The target was an ABM domain-containing protein from Gammaproteobacteria, possibly a single domain of it. Its site combined a helical surface with a neighboring strand, and the binder was a nanobody.

Target sequence: MTQQQPVTHLAFIRASNGRSAELGVRLRDLLEPSLRAPGCLSFSVQRSQVDADLWLLSGSWSDERAMSGYFASPTLDVFGELVQERVVSSLDLHTFA

Starting nanobody: EVQLVESGGGLVQPGRSLTLSCAASGFRLSFFALGWYRQAPGKQRELVAAIGDSSRTYADSVKGRFTISRDNAKNSIYLQMNSLRPEDTALYYCAIGFAYLSDSVYRYKVFYWGQGTQVTVSS

In silico complex, binder last:
């Protein structure tokens, strides 16, 4: 049988001071490409209700191979720009199976 | 300004040691994947060593000779390079990204690179 076990990631992303609105725009731009990625079951971008600088990206994937393929993809290369431009100050990734 | 500042490169004879340092500024080293990569002339950039929360990964060509470490108090990572060989000659880059599991093996996505520090090993 195939190893079709849905997996989930949560990425806690912190905006640099004063850059949360811009970070939000940049993260939401990932929504459509991420939803179209092979094996994506769901993907969302949310901001913390109590900490305006804290954002959550979460995704569910058909299996681990789909999720790891997404992490390796060029879609996430934008984070290099976000770091260099001082829009994002941290990223804390958690994966669940 | 976000910066990764590498230092400690230089010209050394085969069999000698060097310690590379990478200091981060403008952010805390809370990313999961921190590492050293190198690029020799005419070759692709390759992973040398990476350090995560509870894991360290080394290229086969450097295992037993190189050690990666992290000092959170100094917001820095280091690469201790022993028993240097001419084939270790390369531009060495510090890198930031995140680690993830794929088939029970830690892999690394790098999304920010330092400027690099040159290591030259020649007799």
């Amino acid at each position: 049988m195939t190893q079709q076990q849905p997996v989930t990631h949560l990425a806690f992303i912190r905006a640099s001071n004063g850059r949360s609105a811009e970070l939000g725009v940049r993260l939401r731009d990932l929504l459509e490409p991420s939803l179209r990625a092979p094996g994506c079951l769901s993907f969302s971008v949310q901001r913390s209700q109590v900490d305006a600088d804290l954002w959550l990206l979460s995704g569910s994937w058909s299996d681990e191979r789909a999720m790891s393929g997404y992490f390796a993809s060029p879609t996430l290369d934008v984070f290099g720009e976000l770091v260099q431009e001082r829009v994002v100050s941290s990223l804390d990734l958690h994966t669940f199976a | 300004e976000v910066q990764l500042v590498e230092s400690g490169g230089g010209l050394v004879q085969p069999g000698r040691s060097l310690t590379l340092s990478c200091a981060a500024s403008g952010f805390r080293l809370s990313f999961f994947a921190l590492g050293w990569y190198r690029q020799a002339p005419g070759k692709q950039r390759e992973l040398v060593a990476a350090i995560g929360d509870s894991s360290r990964t080394y290229a086969d060509s450097v295992k037993g000779r190189f050690t990666i470490s992290r000092d959170n108090a100094k917001n820095s990572i280091y690469l201790q390079m022993n028993s240097l060989r001419p084939e270790d000659t390369a531009l060495y880059y510090c890198a930031i990204g995140f680690a993830y599991l794929s088939d029970s093996v830690y892999r690394y996505k790098v999304f920010y690179w330092g400027q690099g520090t040159q290591v030259t090993v020649s007799s």

All structures and outcomes here were computed, with each verdict resting on a predicted interface rather than an experiment. Numbering runs sequentially along each chain, without an antibody scheme, and every edit was made to the nanobody.

At the start, CDR1 residues F31 and F32 lay against the target's S90 and D92. In CDR3, F98 rested among the target's F71, L76, L91 and L93, Y100 against S68 and F71, and F111 against F79, G80 and V83. The binder's K109 formed a salt bridge with target D77.

The first design changed F to Y at position 31, F to M at position 98 and F to V at position 111, and was disfavored by the calculation. No reliable pose emerged. Two rings that had covered hydrophobic target surface were gone, but no single edit could be blamed.

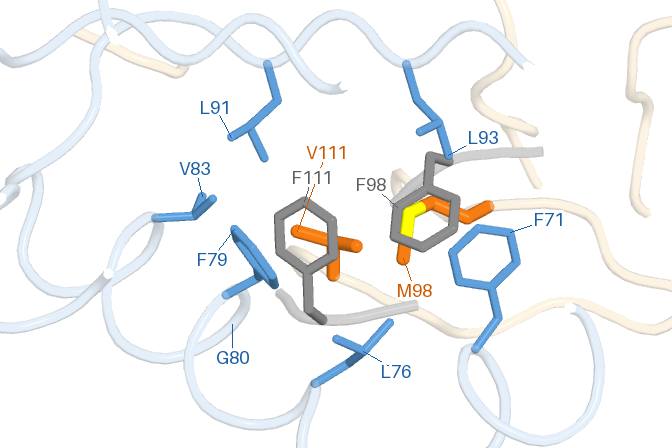
F to M at position 98 and F to V at position 111, with old side chains gray, new ones orange and target residues, including F71, F79 and L93, blue. Only one of the repeated predictions is pictured each time, with dashes for its possible hydrogen bonds; the text follows the consensus of the predictions, so the two can differ.

The calculation also disfavored F to Y at position 111 with Y to Q at position 112. The binder's Y112 had touched target V83 and Q84, hydrogen bonding to the latter. Glutamine can hydrogen bond but offers less packing surface, while the new hydroxyl at 111 may have lacked a partner. The new contacts were uncertain.

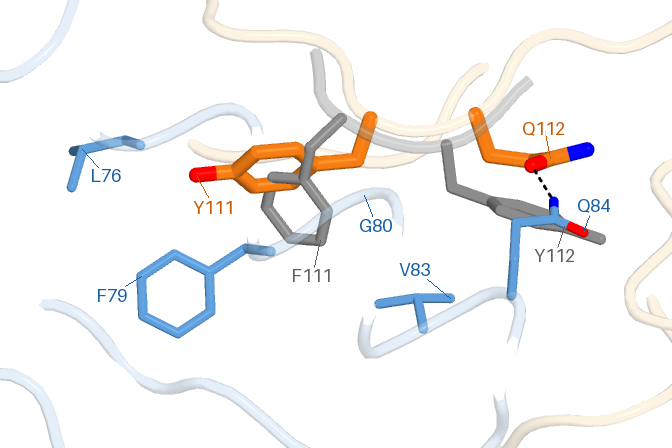
F to Y at position 111 and Y to Q at position 112, near target F79, V83 and Q84.

Changing S to Q at position 30, F to I at position 98 and Y to I at position 100 was strongly disfavored. The binder could not be placed with confidence. Its S30 had only grazed target L91, so losing both rings around target F71 seemed the likelier cause.

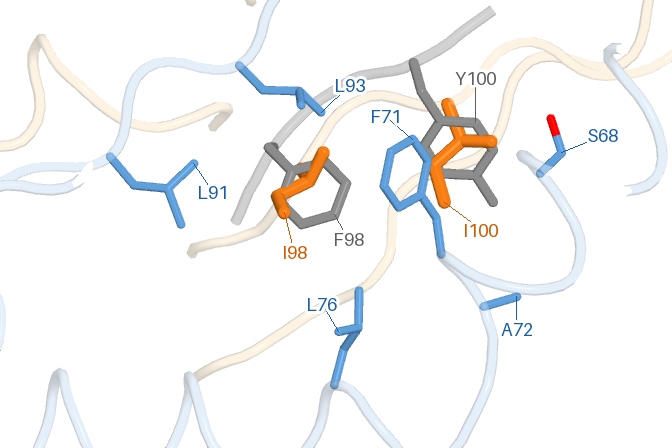
F to I at position 98 and Y to I at position 100, near target S68, F71 and L93.

Next came F to Y at position 32 and F to Q at position 111, a pair the calculation heavily disfavored. The binder's F32 had lain on target D92. With no dependable pose, one could only infer that polar glutamine suited the nonpolar patch at target F79 and V83 poorly.

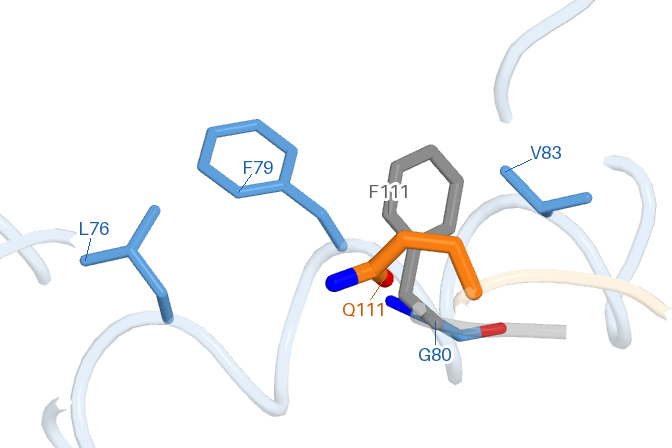
F to Q at position 111, beside target F79, G80 and V83.

A design with Y to I at position 100 and F to M at position 111 was disfavored. Both replacements were hydrophobic, yet the complex became uncertain, suggesting that shape also mattered against target F71 and F79.

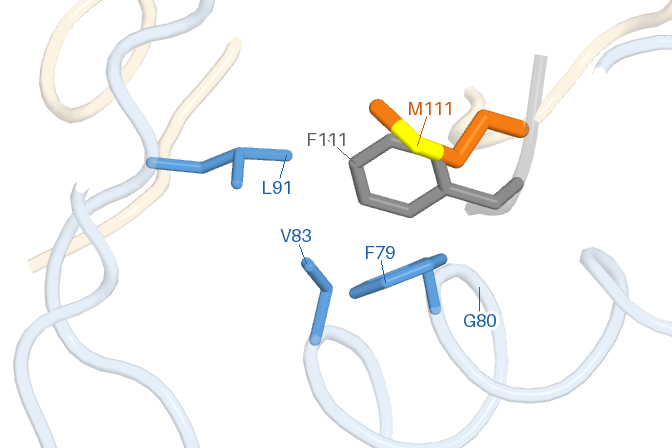
F to M at position 111, beside target F79, V83 and L91.

The calculation likewise disfavored F to L at position 98 with Y to P at position 100. Both original rings had met target F71. Leucine offers less surface and proline restricts the backbone, but there was no trustworthy pose to show whether either mattered.

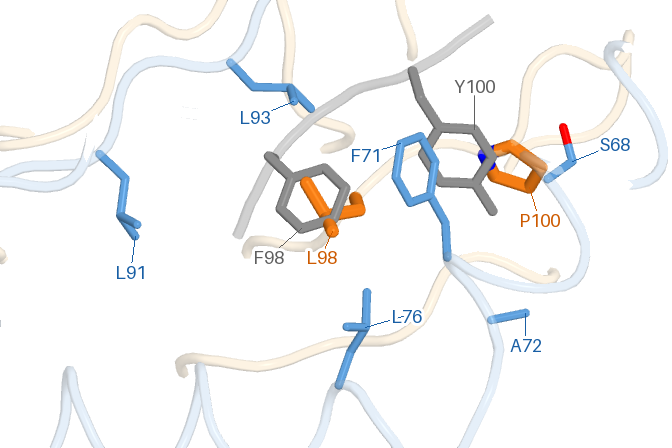
F to L at position 98 and Y to P at position 100, near target S68, F71 and L76.

Combining F to Y at position 31, F to W at position 98 and Y to T at position 112 was disfavored, leaving the starting nanobody as the best design so far. The new placement was unresolved. Tryptophan might have crowded target L91 and L93, or threonine might have fallen short of target Q84.

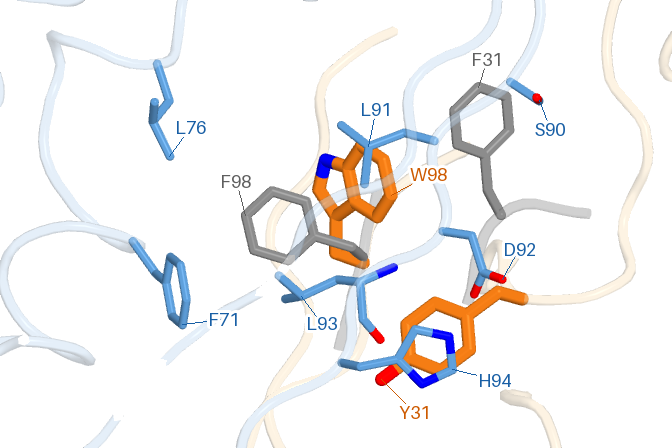
F to W at position 98 and F to Y at position 31, laid onto the earlier pose near target F71, S90 and L93.

The next design changed F to D at position 31, F to M at position 98 and K to R at position 109, and the calculation favored it. The binder's D31 stayed against target S90 and added a hydrogen bond between its backbone and that of target L91, which binder F32 now also touched. M98 retained the target's F71, L91 and L93 but gave up L76.

At position 109, lysine had hydrogen bonded to the backbone of target A72 and S73. Arginine bonded to that of F71 and S73, kept the D77 salt bridge and lay against A72 and L76. Its broad guanidinium group plausibly suited this mix of backbone and charge, although no edit was isolated. All three were carried forward.

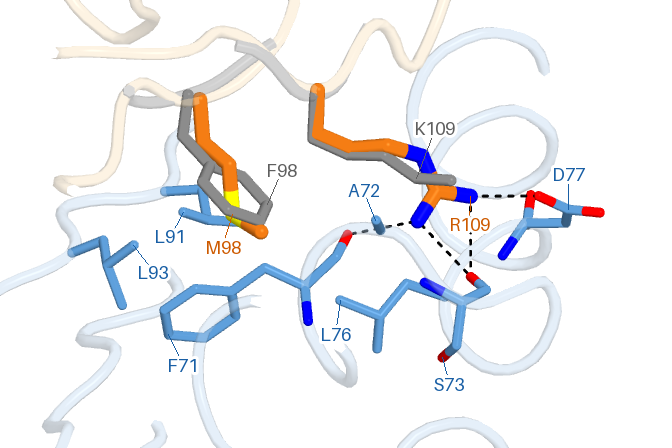
K to R at position 109 and F to M at position 98, near target F71, S73, L76 and D77.

Against this new best design so far, D to P at position 103, Y to P at position 106 and F to V at position 111 were strongly disfavored. The backbone of binder D103 had hydrogen bonded to target E64, Y106 had no lasting contact, and F111 had come to rest on target F79 and L91. Two prolines may have distorted CDR3, though no reliable pose confirmed it.

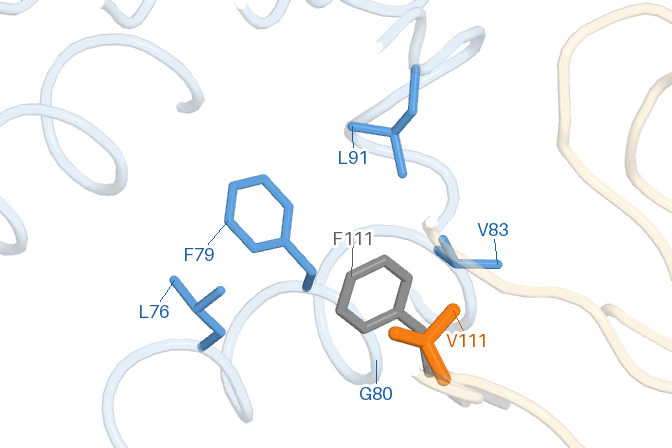
F to V at position 111, beside target F79, V83 and L91.

The calculation sharply disfavored Y to R at position 100, F to S at position 111 and Y to V at position 112. These edits removed rings that had met target F71, F79 and Q84, and left the pose uncertain. Charged or polar replacements probably covered the hydrophobic surfaces poorly.

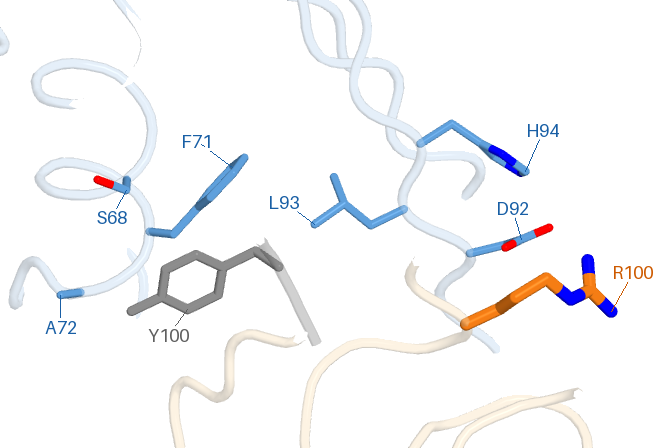
Y to R at position 100, laid onto the earlier pose near target S68, F71 and L93.

Changing D to G at position 31 and Y to P at position 100 left the calculation about indifferent, and neither edit was kept. The binder shifted. Its G31 lost the contacts with target S90 and L91, while P100 kept S68 but lost F71. Binder G26 and F27 engaged target L91 instead, and the backbone of V2 bonded to target R86, perhaps offsetting the losses.

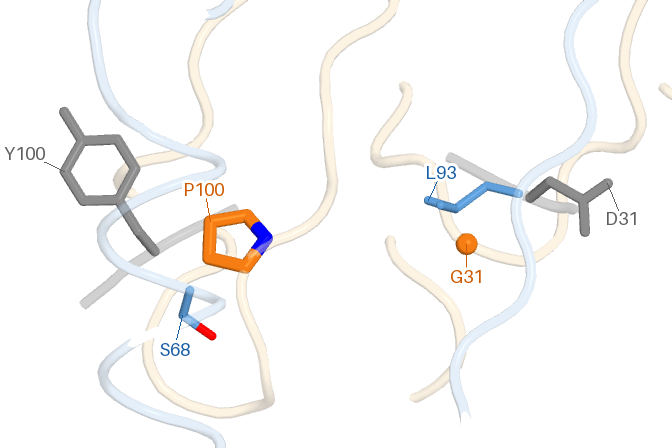
Y to P at position 100 and D to G at position 31, near target S68 and L93, with the old binder laid onto the new pose.

Three adjacent edits, Y to V at position 100, L to K at position 101 and S to R at position 102, were heavily disfavored. Binder L101 had brushed target E64, and the S102 backbone had bonded to it. Positive charges might seem suited to that glutamate, but no convincing pose formed, possibly because the ring at 100 was lost or the loop rearranged.

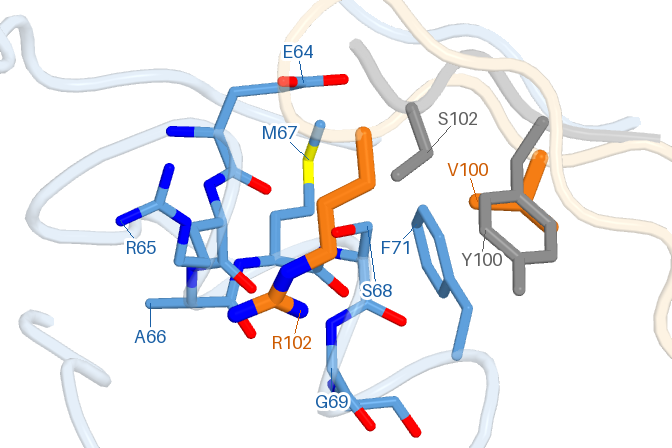
Y to V at position 100 and S to R at position 102, laid onto the earlier pose near target E64, S68 and F71.

With Y to F at position 100 and D to F at position 103, the design was neither clearly favored nor disfavored, and was set aside. Binder F100 preserved the contacts with target S68 and F71, suggesting the hydroxyl was dispensable. F103 removed a negative charge beside target E64, kept the backbone bond and leaned on E64 and R65. Any benefit may have been canceled as binder D31 and F32 let go of target L91.

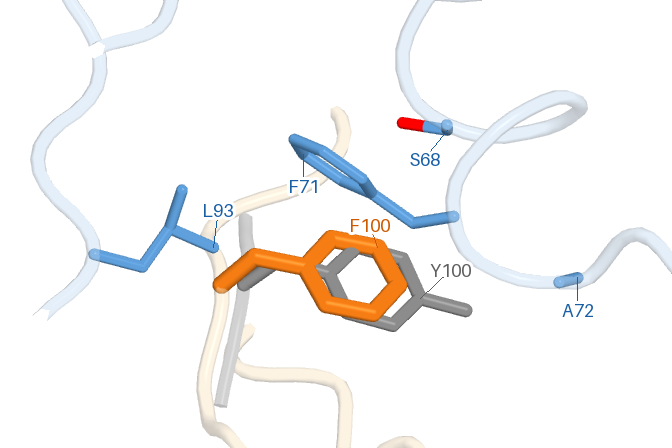
Y to F at position 100, beside target S68 and F71.

The calculation favored A to L at position 99 with Y to L at position 112, and both entered the best design so far. Position 99 still only grazed target L93, and leucine at 112 met target Q84 as tyrosine had. The contacts did not explain the gain.

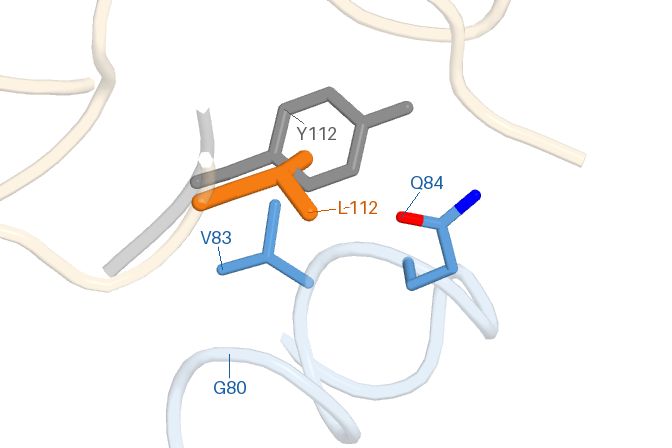
Y to L at position 112, beside target V83 and Q84.

Then L to V at position 29 and F to V at position 111 were strongly favored, and both were kept. Position 29 had no lasting target contact before or after. Valine at 111 stayed on target F79 and exchanged L91 for G80. Binder Y100 left target S68 and gained L93 and T95, the L101 backbone bonded to target T95, and M98 lost target F71.

The smaller side chain may have let CDR3 settle toward the strand. However, the same valine had appeared in two disfavored designs, so any benefit seemed to depend on the accompanying residues, and position 29 could share the credit.

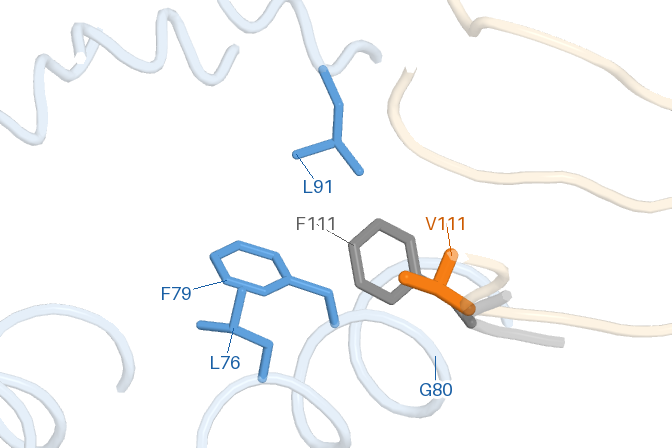
F to V at position 111, beside target F79, G80 and L91.

Changing R to T at position 28, L to A at position 99 and D to G at position 103 was strongly disfavored by the calculation. Position 28 still lacked a steady contact, and 99 still brushed target L93. Glycine kept the backbone bond to target E64 but no longer packed against it. Binder S102 also lost its bond to E64, and V111 its contact with target G80. A looser CDR3 may have outweighed the relief of charge repulsion.

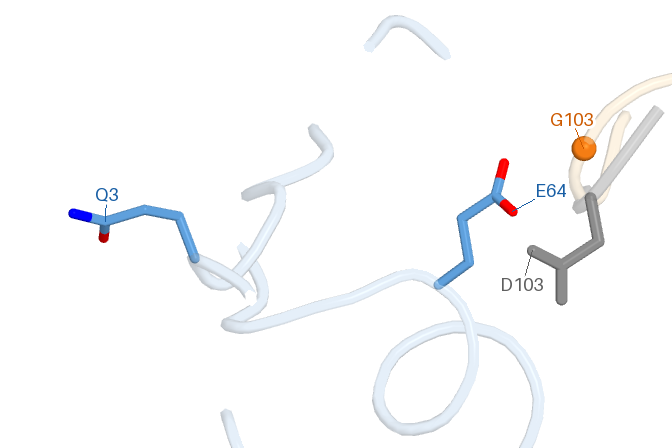
D to G at position 103, near target Q3 and E64.

The overall best design therefore carried V29, D31, M98, L99, R109, V111 and L112. The calculation strongly favored it over the start, and its interface was predicted with confidence.

Final nanobody: EVQLVESGGGLVQPGRSLTLSCAASGFRVSDFALGWYRQAPGKQRELVAAIGDSSRTYADSVKGRFTISRDNAKNSIYLQMNSLRPEDTALYYCAIGMLYLSDSVYRYRVVLWGQGTQVTVSS

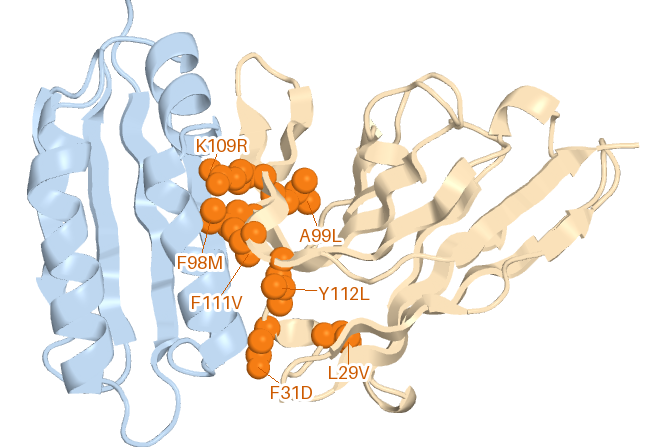
The final complex, with the target pale blue, the binder pale orange and side chains that differ from the start as orange spheres.

For this target, the predictions favored a binder spanning both helices and strand. On the helical side, that meant arginine at 109 to reach target D77 and the nearby backbone, a compact hydrophobic residue at 111 against target F79 and G80, and serine at 102 to hydrogen bond with target E64 and S68. An aromatic ring at 100 bridged target F71, L93 and T95, with methionine at 98 also on L93. Along the strand, aspartate at 31 paired its backbone with target L91, while phenylalanine at 32 covered target V83 and V88 through L91. Framework V2 added packing on target V83, Q84 and R86.

The predictions disfavored designs with polar residues at 111, paired prolines or clustered new positive charges in CDR3, or several interface rings removed at once. Because these edits came in groups, the preferences applied to combinations: methionine at 98 and valine at 111 each appeared in both favored and disfavored designs.